Mutating an antibody Fv against Defective in cullin neddylation protein

The target was Defective in cullin neddylation protein from Mytilinidiales, possibly a single domain of it: MECPTASPIPVGRSRSLSLLNGVPNRFYDFSRMDQITFVQLADWCMEHKTPVSAAEDISIEECLFIFLDIAGQGTSFREAAQSWGHPEDIIKKIFLGVVEWLRALKEDDEVPTSSWTQSSQSTTNKNKWRVLKTWRNSRRAEGFARVGEEGGDGIEVNKDEVIEALTALNNFIHDHKE

The starting heavy chain (HC) and light chain (LC), each numbered sequentially, were: VH: EVQLQESGAELMKPGASVKISCKATGYILFGASMEWIKQRPGHSLEWIGEIYLNSGNAYYNEKVKGKVTFTADASSNTAYMQLSSLTSEDSAVYYCARSHFGTFYWGQGTTLTVSS VL: DIELTQSPATLSVTPGDSVSLSCRASQSVSILLHWYQQKSHESPRLLIKYAQLLQSGIPSRFSGSGSGTDFTLSINSVETEDFGVYFCQQSGSFPLTFGGGTKLDIK

Predicted structure:
């Protein structure tokens, strides 16, 4: 049973709306894309089934913003959990789920496949996607990295999978600049 | 493709309560809310509020405070709207709608008639 | 609450005419403004989202423009199937609100 009240809008929903209502260059600085391109990405995610099921009251646009906060700004999972108002394990699930979504974007055949690994190593890509600068190589498994580990408890990810996701996202953004 | 099936038309007496259902099939897999909208002839469409199917969390337009209660059954992807203490001003078509990024995909509506 | 004012209230045209429908918001909603068509005895149908993006399946004679407070839905060469009521809706602030509608009638 839940209390029928004019409850405050959840922090993450309020923050998502603030970003969408903000001035265009502030939106671009946060998301690495313009508002229309972001909406087109969210539409694509809506139409493509993926196991991002951990985010019960969290919209697709908020999931994408949380991903962009971590991948683009280099925000830790702990920092993102605090600023978006969700448990850290939910933030981790959202990040991994969006990686899977974006890898599926590659398989939709709208994205050129050339030079992905080479592109991801450039200083420009590391500045654009700060997660590529903040992650640390895993000592346990070649090709894996620890993401979001400020203060201790990050996740291990396959580096190629994250690079593929970010490359697909870059290509999507490029194709939808109009 | 999402399909929304609302319960059938209702004829009610003043003072009664009614519960309208909205069942979603298709792509209700993630973070979706079910919206409720009232349409009276000669009046603007009025957003009543929304409910998140999986958590049961509900958010209401302040104008319907005390009139409306939302509930949900996540196992059947069904949302419910209960209207209490019915008056003739509650006569309207009530739509459920799936929200995507602030836009609505509408059900076929439930006509509620409240008459003596 | 953000008030959406639609004009004109009724517009009578002949098939083949081109028309523009206006929606004005009482405060900025950025691009968070959407357009719906409602035909007699039907539920509303999404036409344009985020001011300018045409919904899949909607004919290209429909287009949208605007940002902030002033928005326009345009229909180039109206067809007989286009007659009905058109609503704008904003998602920039709670509560979500609708315009009063513009009825597009055959002349």
């Amino acid at each position: 049973m839940e209390c029928p009240t004019a409850s405050p809008i959840p922090v993450g929903r309020s923050r998502s709306l603030s970003l969408l209502n903000g001035v265009p260059n502030r939106f671009y600085d946060f998301s690495r894309m313009d508002q229309i391109t972001f909406v087109q990405l969210a539409d694509w995610c809506m139409e493509h089934k993926t196991p991002v099921s951990a985010a019960e009251d969290i919209s697709i646009e908020e999931c994408l913003f949380i991903f962009l906060d971590i991948a683009g700004q280099g925000t830790s999972f702990r920092e993102a959990a605090q600023s978006w108002g969700h448990p850290e394990d939910i933030i981790k699930k959202i990040f991994l789920g969006v990686v899977e979504w974006l890898r599926a974007l590659k398989e939709d055949d709208e994205v050129p496949t050339s030079s992905w690994t080479q592109s991801s190593q450039s200083t420009t890509n590391k500045n654009k996607w700060r997660v590529l600068k903040t992650w640390r190589n895993s000592r346990r498994a070649e090709g894996f990295a620890r993401v979001g580990e400020e203060g201790g408890d990050g996740i291990e990810v396959n580096k190629d999978e994250v690079i593929e996701a970010l490359t697909a996202l870059n290509n999507f953004i490029h194709d939808h600049k109009e | 493709e999402v399909q929304l099936q609302e319960s059938g038309a209702e004829l009610m007496k003043p003072g009664a309560s009614v519960k309208i259902s909205c069942k979603a099939t298709g792509y209700i897999l993630f973070g979706a809310s079910m919206e409720w909208i009232k349409q009276r002839p000669g009046h603007s469409l009025e957003w009543i509020g929304e409910i998140y199917l999986n958590s049961g969390n509900a958010y209401y337009n302040e104008k319907v405070k005390g009139k409306v209660t939302f509930t949900a059954d996540a196992s059947s992807n069904t949302a419910y709207m209960q209207l209490s203490s019915l008056t003739s001003e509650d006569s309207a078509v009530y739509y459920c709608a799936r929200s995507h990024f602030g836009t609505f995909y509408w059900g076929q509506g439930t006509t509620l008639t409240v008459s003596s | 609450d953000i008030e959406l004012t639609q004009s004109p209230a009724t517009l009578s045209v002949t098939p083949g005419d081109s028309v523009s429908l206006s929606c004005r918001a009482s405060q900025s909603v950025s691009i968070l403004l959407h357009w719906y068509q409602q035909k007699s005895h039907e539920s509303p149908r999404l036409l344009i989202k985020y001011a300018q993006l045409l919904q899949s399946g909607i004919p290209s004679r429909f287009s949208g423009s605007g940002s902030g407070t002033d928005f326009t839905l345009s229909i180039n060469s109206v067809e007989t199937e286009d007659f009905g009521v058109y609503f704008c809706q904003q998602s920039g602030s709670f509560p979500l609100t609708f315009g009063g509608g513009t009825k597009l009638d055959i002349k």

All structures and binding changes were computed by a model that scored predicted interfaces, and none was measured.

The first mutant, HC Glu50 to Tyr with LC Leu32 to Phe, was strongly disfavored by the calculation against the starting design, which served as the reference. Glu50 had formed a salt bridge with target Arg13, and Leu32 had rested against target Leu20. The mutant could not be placed reliably on the target, so lost charge pairing and crowding by the ring were only possible explanations.

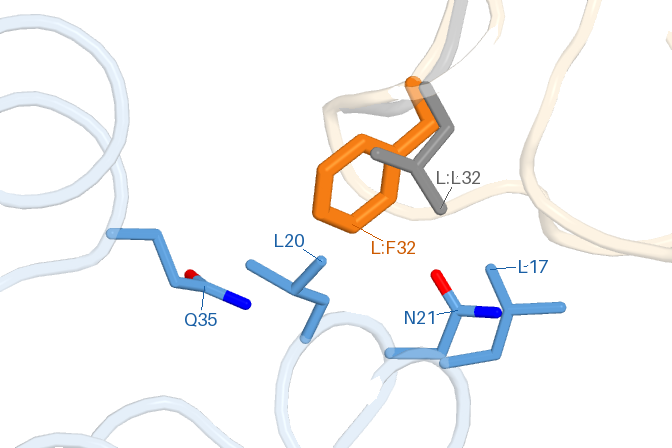
LC Leu32 to Phe near target Leu17, Leu20, Asn21 and Gln35, with the old side chain gray, the new one orange and target residues blue. Dashes in these pictures mark polar contacts in a single prediction; the description keeps to bonds found in a majority of the models.

HC Glu50 to Tyr with HC Ser55 to Pro was disfavored. Tyr50 lay against target Arg13 and hydrogen-bonded to it, but could not supply a countercharge. Proline lacked the hydroxyl with which Ser55 had bonded to target Asp57, and only grazed that residue. New contacts with target Ile58 and Ala42 apparently did not make up for these polar losses.

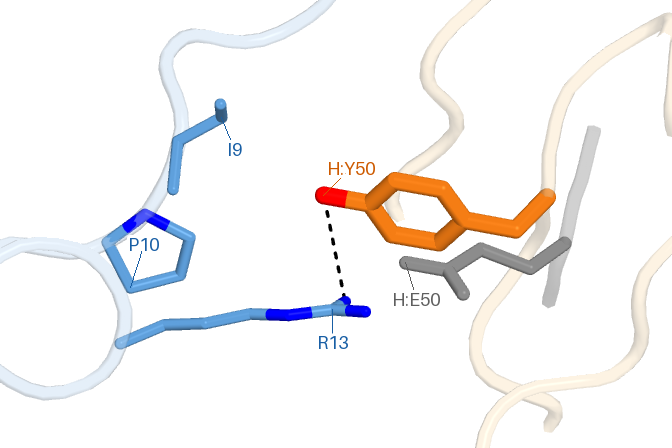
HC Glu50 to Tyr beside target Ile9, Pro10 and Arg13.

The calculation favored HC His100 to Asp with HC Gly102 to Tyr, both in CDR-H3, and this mutant became the reference. Tyr102 packed against target Arg13 and Leu17, where glycine had made no lasting contact. Neighboring HC Phe101 shifted from target Phe38, Val39 and Ala42 toward Ser16 and Leu17. Asp100 looked less suitable, trading histidine's hydrogen bond to target Asp43 for a negative charge near both Asp43 and Glu61. The rearranged packing may have outweighed that repulsion, but neither mutation was tested alone.

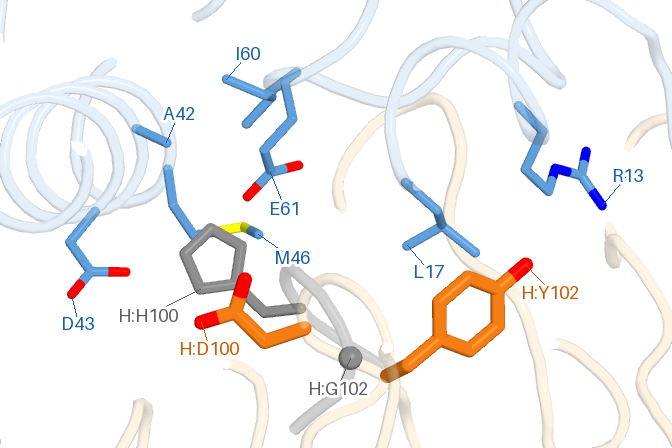
HC His100 to Asp and HC Gly102 to Tyr among target Arg13, Leu17, Asp43, Met46 and Glu61.

Changing HC Phe101 to Gln and LC Phe94 to Val gave a disfavored mutant. Phe101 had spanned target Ser16, Leu17, Leu20, Ser59 and Glu61, whereas glutamine kept only Glu61. Phe94, in CDR-L3, had covered target Ile9, Arg13 and Leu17, while valine merely brushed Leu17. Both mutations uncovered nonpolar surface, a plausible source of the loss.

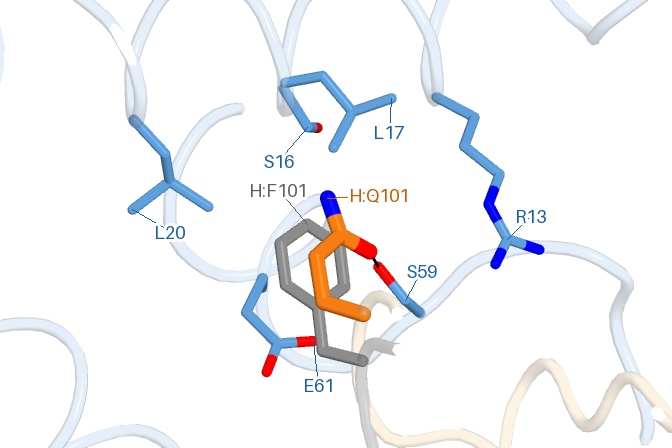
HC Phe101 to Gln near target Ser16, Leu17, Leu20, Ser59 and Glu61.

HC Tyr52 to Lys with HC Phe101 to Arg left the calculation essentially unchanged, and the reference stayed. Lys52 lost tyrosine's hydrogen bond to target Arg13 and brought a like charge near it. Arg101 left the target's leucines but formed salt bridges with Asp43 and Glu61, while CDR-H2 gained hydrogen bonds to target Ser7. Pairing with the acidic patch may have offset the losses.

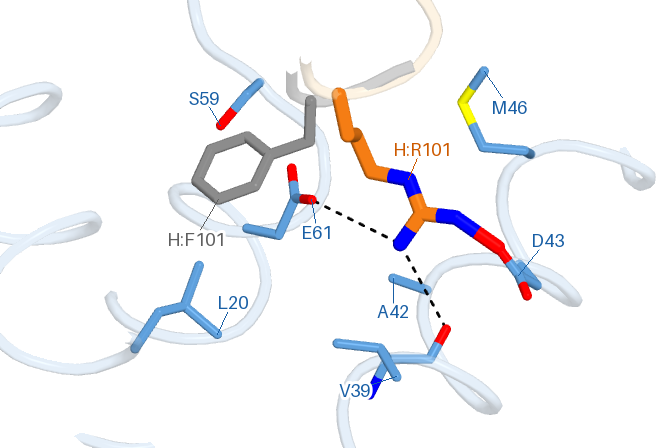
HC Phe101 to Arg near target Leu20, Ala42, Asp43 and Glu61.

The calculation disfavored HC Tyr52 to His with HC Phe101 to Ile. Histidine preserved the hydrogen bond to target Arg13 and the contact with Asp57, though it no longer packed against the arginine. Ile101 touched target Val39, Ala42 and Glu61, leaving Leu17 and Leu20. It offered neither phenylalanine's broad ring nor arginine's charge, suggesting that hydrophobicity alone was insufficient here.

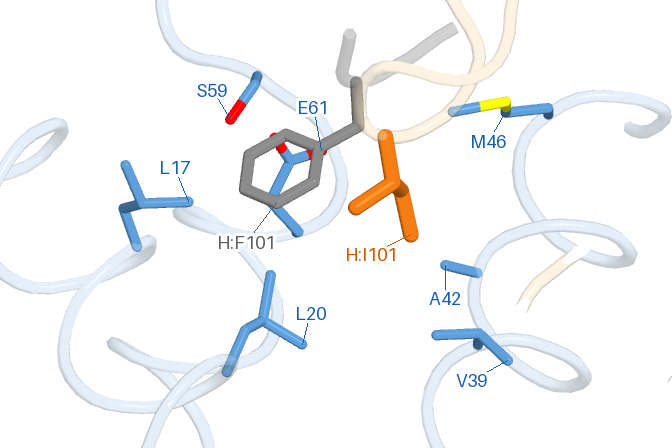
HC Phe101 to Ile among target Leu17, Leu20, Val39, Ala42 and Glu61.

LC Lys49 to Phe with LC Tyr50 to Ala was disfavored. Lys49, a framework residue, had formed a salt bridge with target Asp43, and phenylalanine could only lie against Asp43 and Val39. Ala50 still touched Val39, but with a much smaller side chain. HC Phe101 also slipped off target Ser16 and Leu17, so the cost may have extended beyond the missing charge.

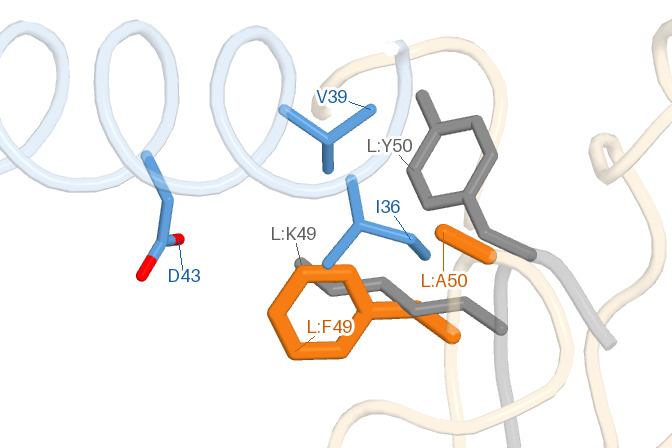
LC Lys49 to Phe and LC Tyr50 to Ala beside target Ile36, Val39 and Asp43.

HC Tyr52 to His with LC Ser91 to Met was neither favored nor disfavored. This time histidine reproduced tyrosine's contacts with target Arg13 and Asp57, and HC Tyr102 added a hydrogen bond to Arg13. Methionine, like serine, scarcely reached target Leu17. This tolerance for His52 pointed to Ile101 as the likelier liability in their earlier pairing.

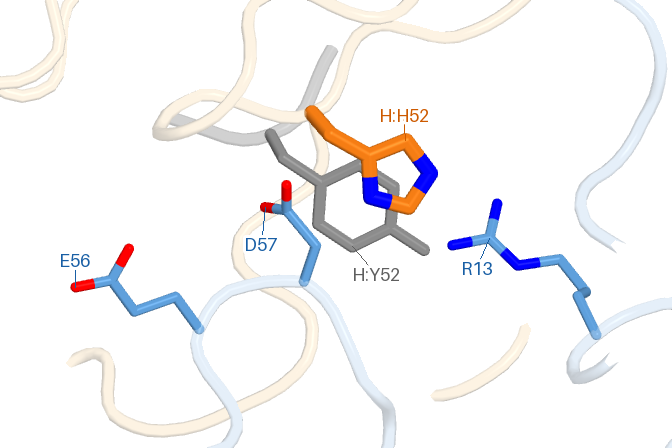
HC Tyr52 to His near target Arg13, Glu56 and Asp57.

The calculation saw little difference after HC Asp100 to Tyr and HC Tyr102 to Phe. Tyr100 removed the charge clash and settled against target Met46. Phe102 kept target Arg13 and Leu17 and added Leu20, while HC Glu35 gained a salt bridge to Arg13. However, HC Phe101 lost target Ser16 and Leu17, and HC Phe30 lost Ile60, so gains and losses may have canceled.

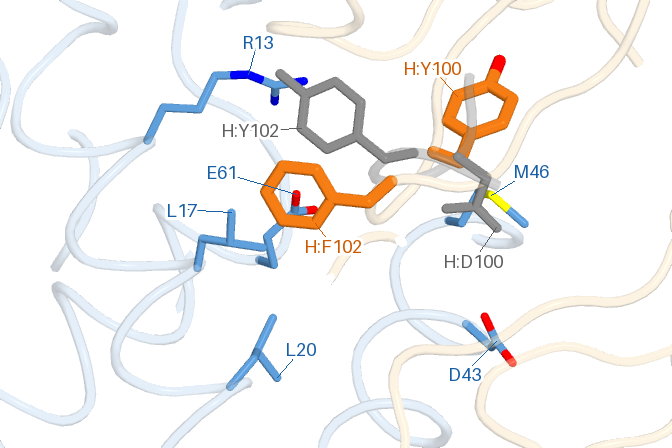
HC Asp100 to Tyr and HC Tyr102 to Phe near target Arg13, Leu17, Leu20, Asp43 and Met46.

HC Asp100 to Pro with LC Tyr50 to His came out disfavored. Proline also removed the clash and touched target Met46, and histidine kept tyrosine's contact with Val39. HC Phe101, though, moved from target Ser16, Leu17 and Ser59 toward Ala42. Proline may have constrained the loop awkwardly, or histidine may have covered valine less well.

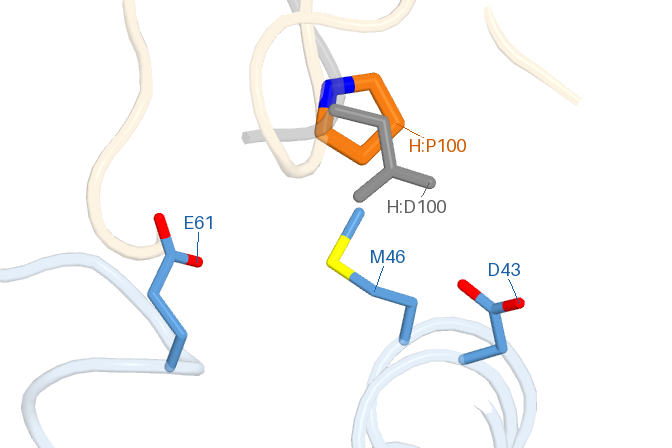
HC Asp100 to Pro beside target Asp43, Met46 and Glu61.

HC Gly31 to Arg with HC Ala58 to Tyr proved neutral. Glycine's backbone hydrogen bond to target Glu56 disappeared, and arginine only skimmed Asp57, forming no salt bridge. Where alanine had hardly touched the target, Tyr58 packed against Thr5 and Ala6 and hydrogen-bonded to the backbone of Thr5 and Ser7. These contacts with the target's N-terminal loop brought no net predicted gain.

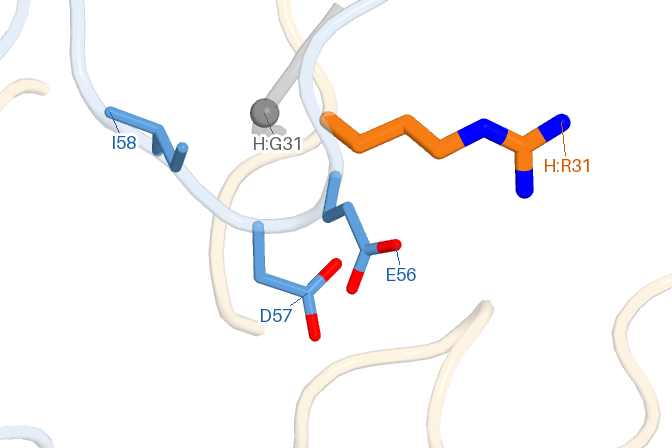
HC Gly31 to Arg near target Glu56, Asp57 and Ile58.

The calculation strongly disfavored HC Phe30 to Ser with LC Tyr50 to Asp. Phe30 had nestled among target Val52, Ile60, Cys63 and Trp101, and Tyr50 had covered Val39. No dependable binding geometry emerged for the mutant. Small polar side chains would suit these nonpolar surfaces poorly, and Asp50 might also have been repelled by target Asp43, but the causes could not be separated.

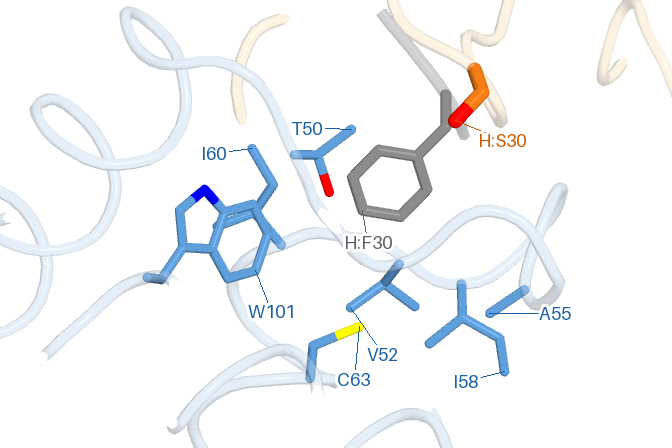
HC Phe30 to Ser, overlaid on the reference pose, near target Val52, Ile60, Cys63 and Trp101.

HC Leu29 to Pro with HC Tyr102 to Gly made no appreciable difference. Pro29 reached target Met46, where leucine had had no stable contact, and HC Tyr27 gained target Lys49. Glycine gave up the packing on target Arg13 and Leu17. Either the CDR-H1 contacts compensated, or Tyr102 mattered less than its contacts implied.

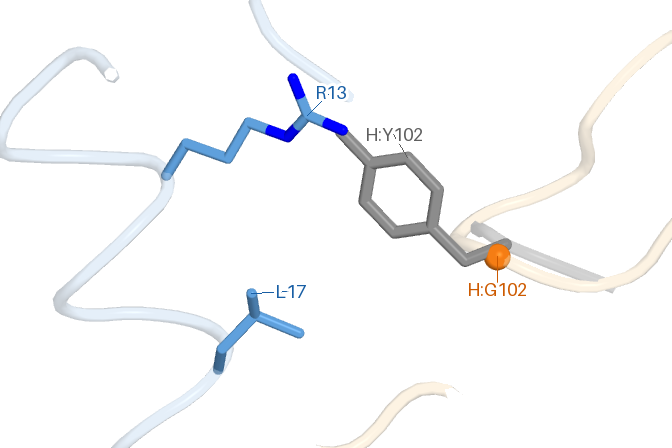
HC Tyr102 to Gly beside target Arg13 and Leu17.

HC Ser55 to Arg with LC Tyr50 to Leu was heavily disfavored. Arg55 formed a salt bridge with target Glu56 and, in place of serine's hydrogen bond, bonded to Asp57 through the backbone. Leu50 still touched target Val39. HC Asn57 lost its hydrogen bond to target Asp57, and HC Tyr102 left Arg13, but the contacts did not readily explain so large a penalty.

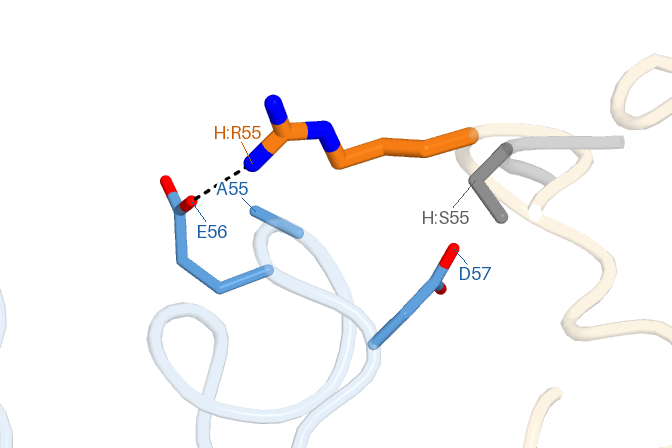
HC Ser55 to Arg near target Ala55, Glu56 and Asp57.

With HC Tyr52 to Asn and LC Ser91 to Ala, the calculation stayed about level. Asparagine gave up target Arg13 and hydrogen-bonded to Asp57, while HC Tyr102 picked up a hydrogen bond to Arg13. Alanine remained as marginal to target Leu17 as serine. Position 52 apparently could do without a ring when other polar contacts were available.

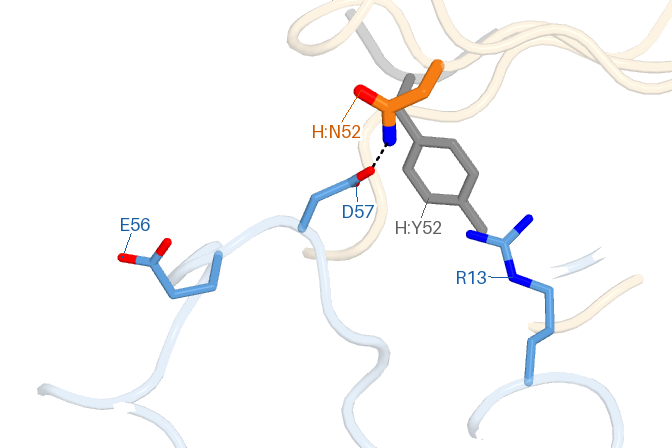
HC Tyr52 to Asn beside target Arg13, Glu56 and Asp57.

Combining HC Leu29 to Pro with HC Tyr52 to Asn was neutral in the calculation. Pro29 again met target Met46, Asn52 again exchanged Arg13 for a hydrogen bond to Asp57, and HC Tyr102 bonded to Arg13. Since Asn52 had already appeared in a neutral mutant, Pro29 seemed to add little by itself.

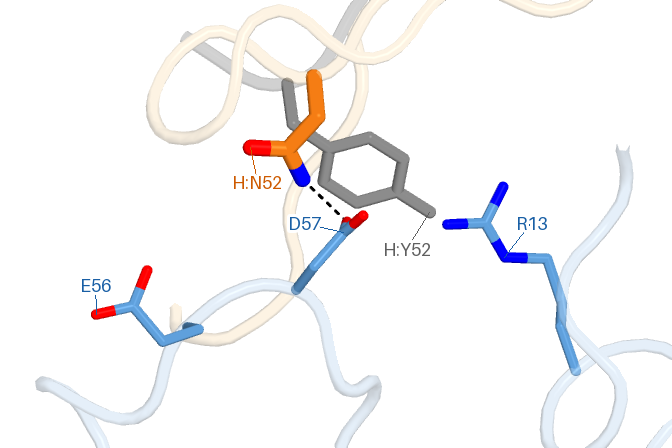
HC Tyr52 to Asn with target Arg13, Glu56 and Asp57.

HC Leu29 to Pro with HC Phe30 to Pro was favored by the calculation and became the reference. Pro29 contacted target Met46, and HC Tyr27 packed against Lys49. Pro30 abandoned phenylalanine's hydrophobic site and only lightly touched target Ile58, Ser59 and Ile60, so the contacts did not explain the gain. The earlier Pro29 mutants had been neutral, which pointed to Pro30 or the pair. Adjacent prolines may have stiffened CDR-H1 in a suitable shape.

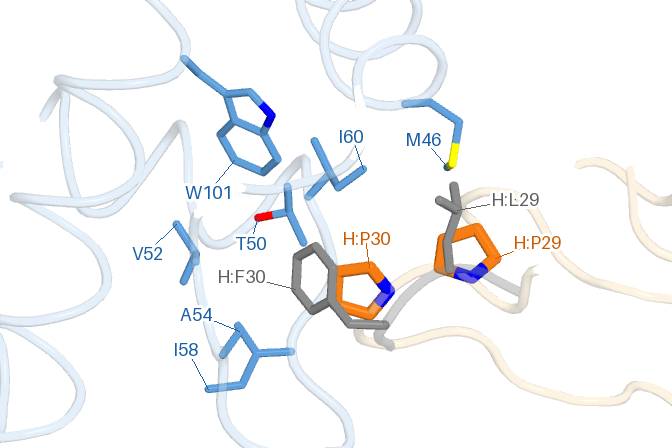
HC Leu29 to Pro and HC Phe30 to Pro near target Met46, Val52, Ile58, Ile60 and Trp101.

This mutant was the best design overall, with a confidently predicted interface and better predicted binding than the start. It carried HC Pro29, Pro30, Asp100 and Tyr102, with the LC unchanged: VH: EVQLQESGAELMKPGASVKISCKATGYIPPGASMEWIKQRPGHSLEWIGEIYLNSGNAYYNEKVKGKVTFTADASSNTAYMQLSSLTSEDSAVYYCARSDFYTFYWGQGTTLTVSS VL: DIELTQSPATLSVTPGDSVSLSCRASQSVSILLHWYQQKSHESPRLLIKYAQLLQSGIPSRFSGSGSGTDFTLSINSVETEDFGVYFCQQSGSFPLTFGGGTKLDIK

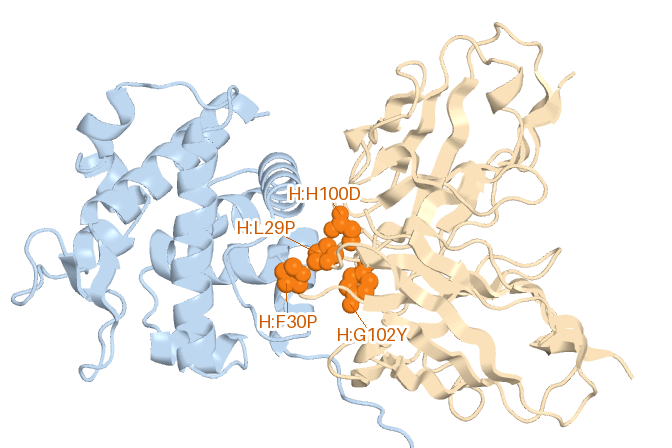
The whole final complex, with the target pale blue, the binder pale orange and side chains differing from the start as orange spheres.

Because mutations came in pairs, preferences at single positions remained inferences. The predictions favored keeping charged partners for the target's charges: HC Glu50 for Arg13 and LC Lys49 for Asp43. They also favored small hydrogen-bonding side chains around target Asp57, as HC Ser55 and Asn57 provided. For the surface around target Ile9, Leu17, Leu20 and Val39, they favored aromatic rings at HC Phe101, LC Phe94 and LC Tyr50, with leucine retained at LC 32. Every mutant that replaced LC Tyr50 was disfavored.

HC 52 and 102 and LC 91 were more forgiving, and arginine was tolerated at HC 101 when it paired with target Asp43 and Glu61. In CDR-H1, the predictions favored prolines at HC 29 and 30 over filling the site by target Trp101. They argued against removing the salt bridges, putting proline or arginine at HC 55, and shrinking the rings over the target's leucines and Val39.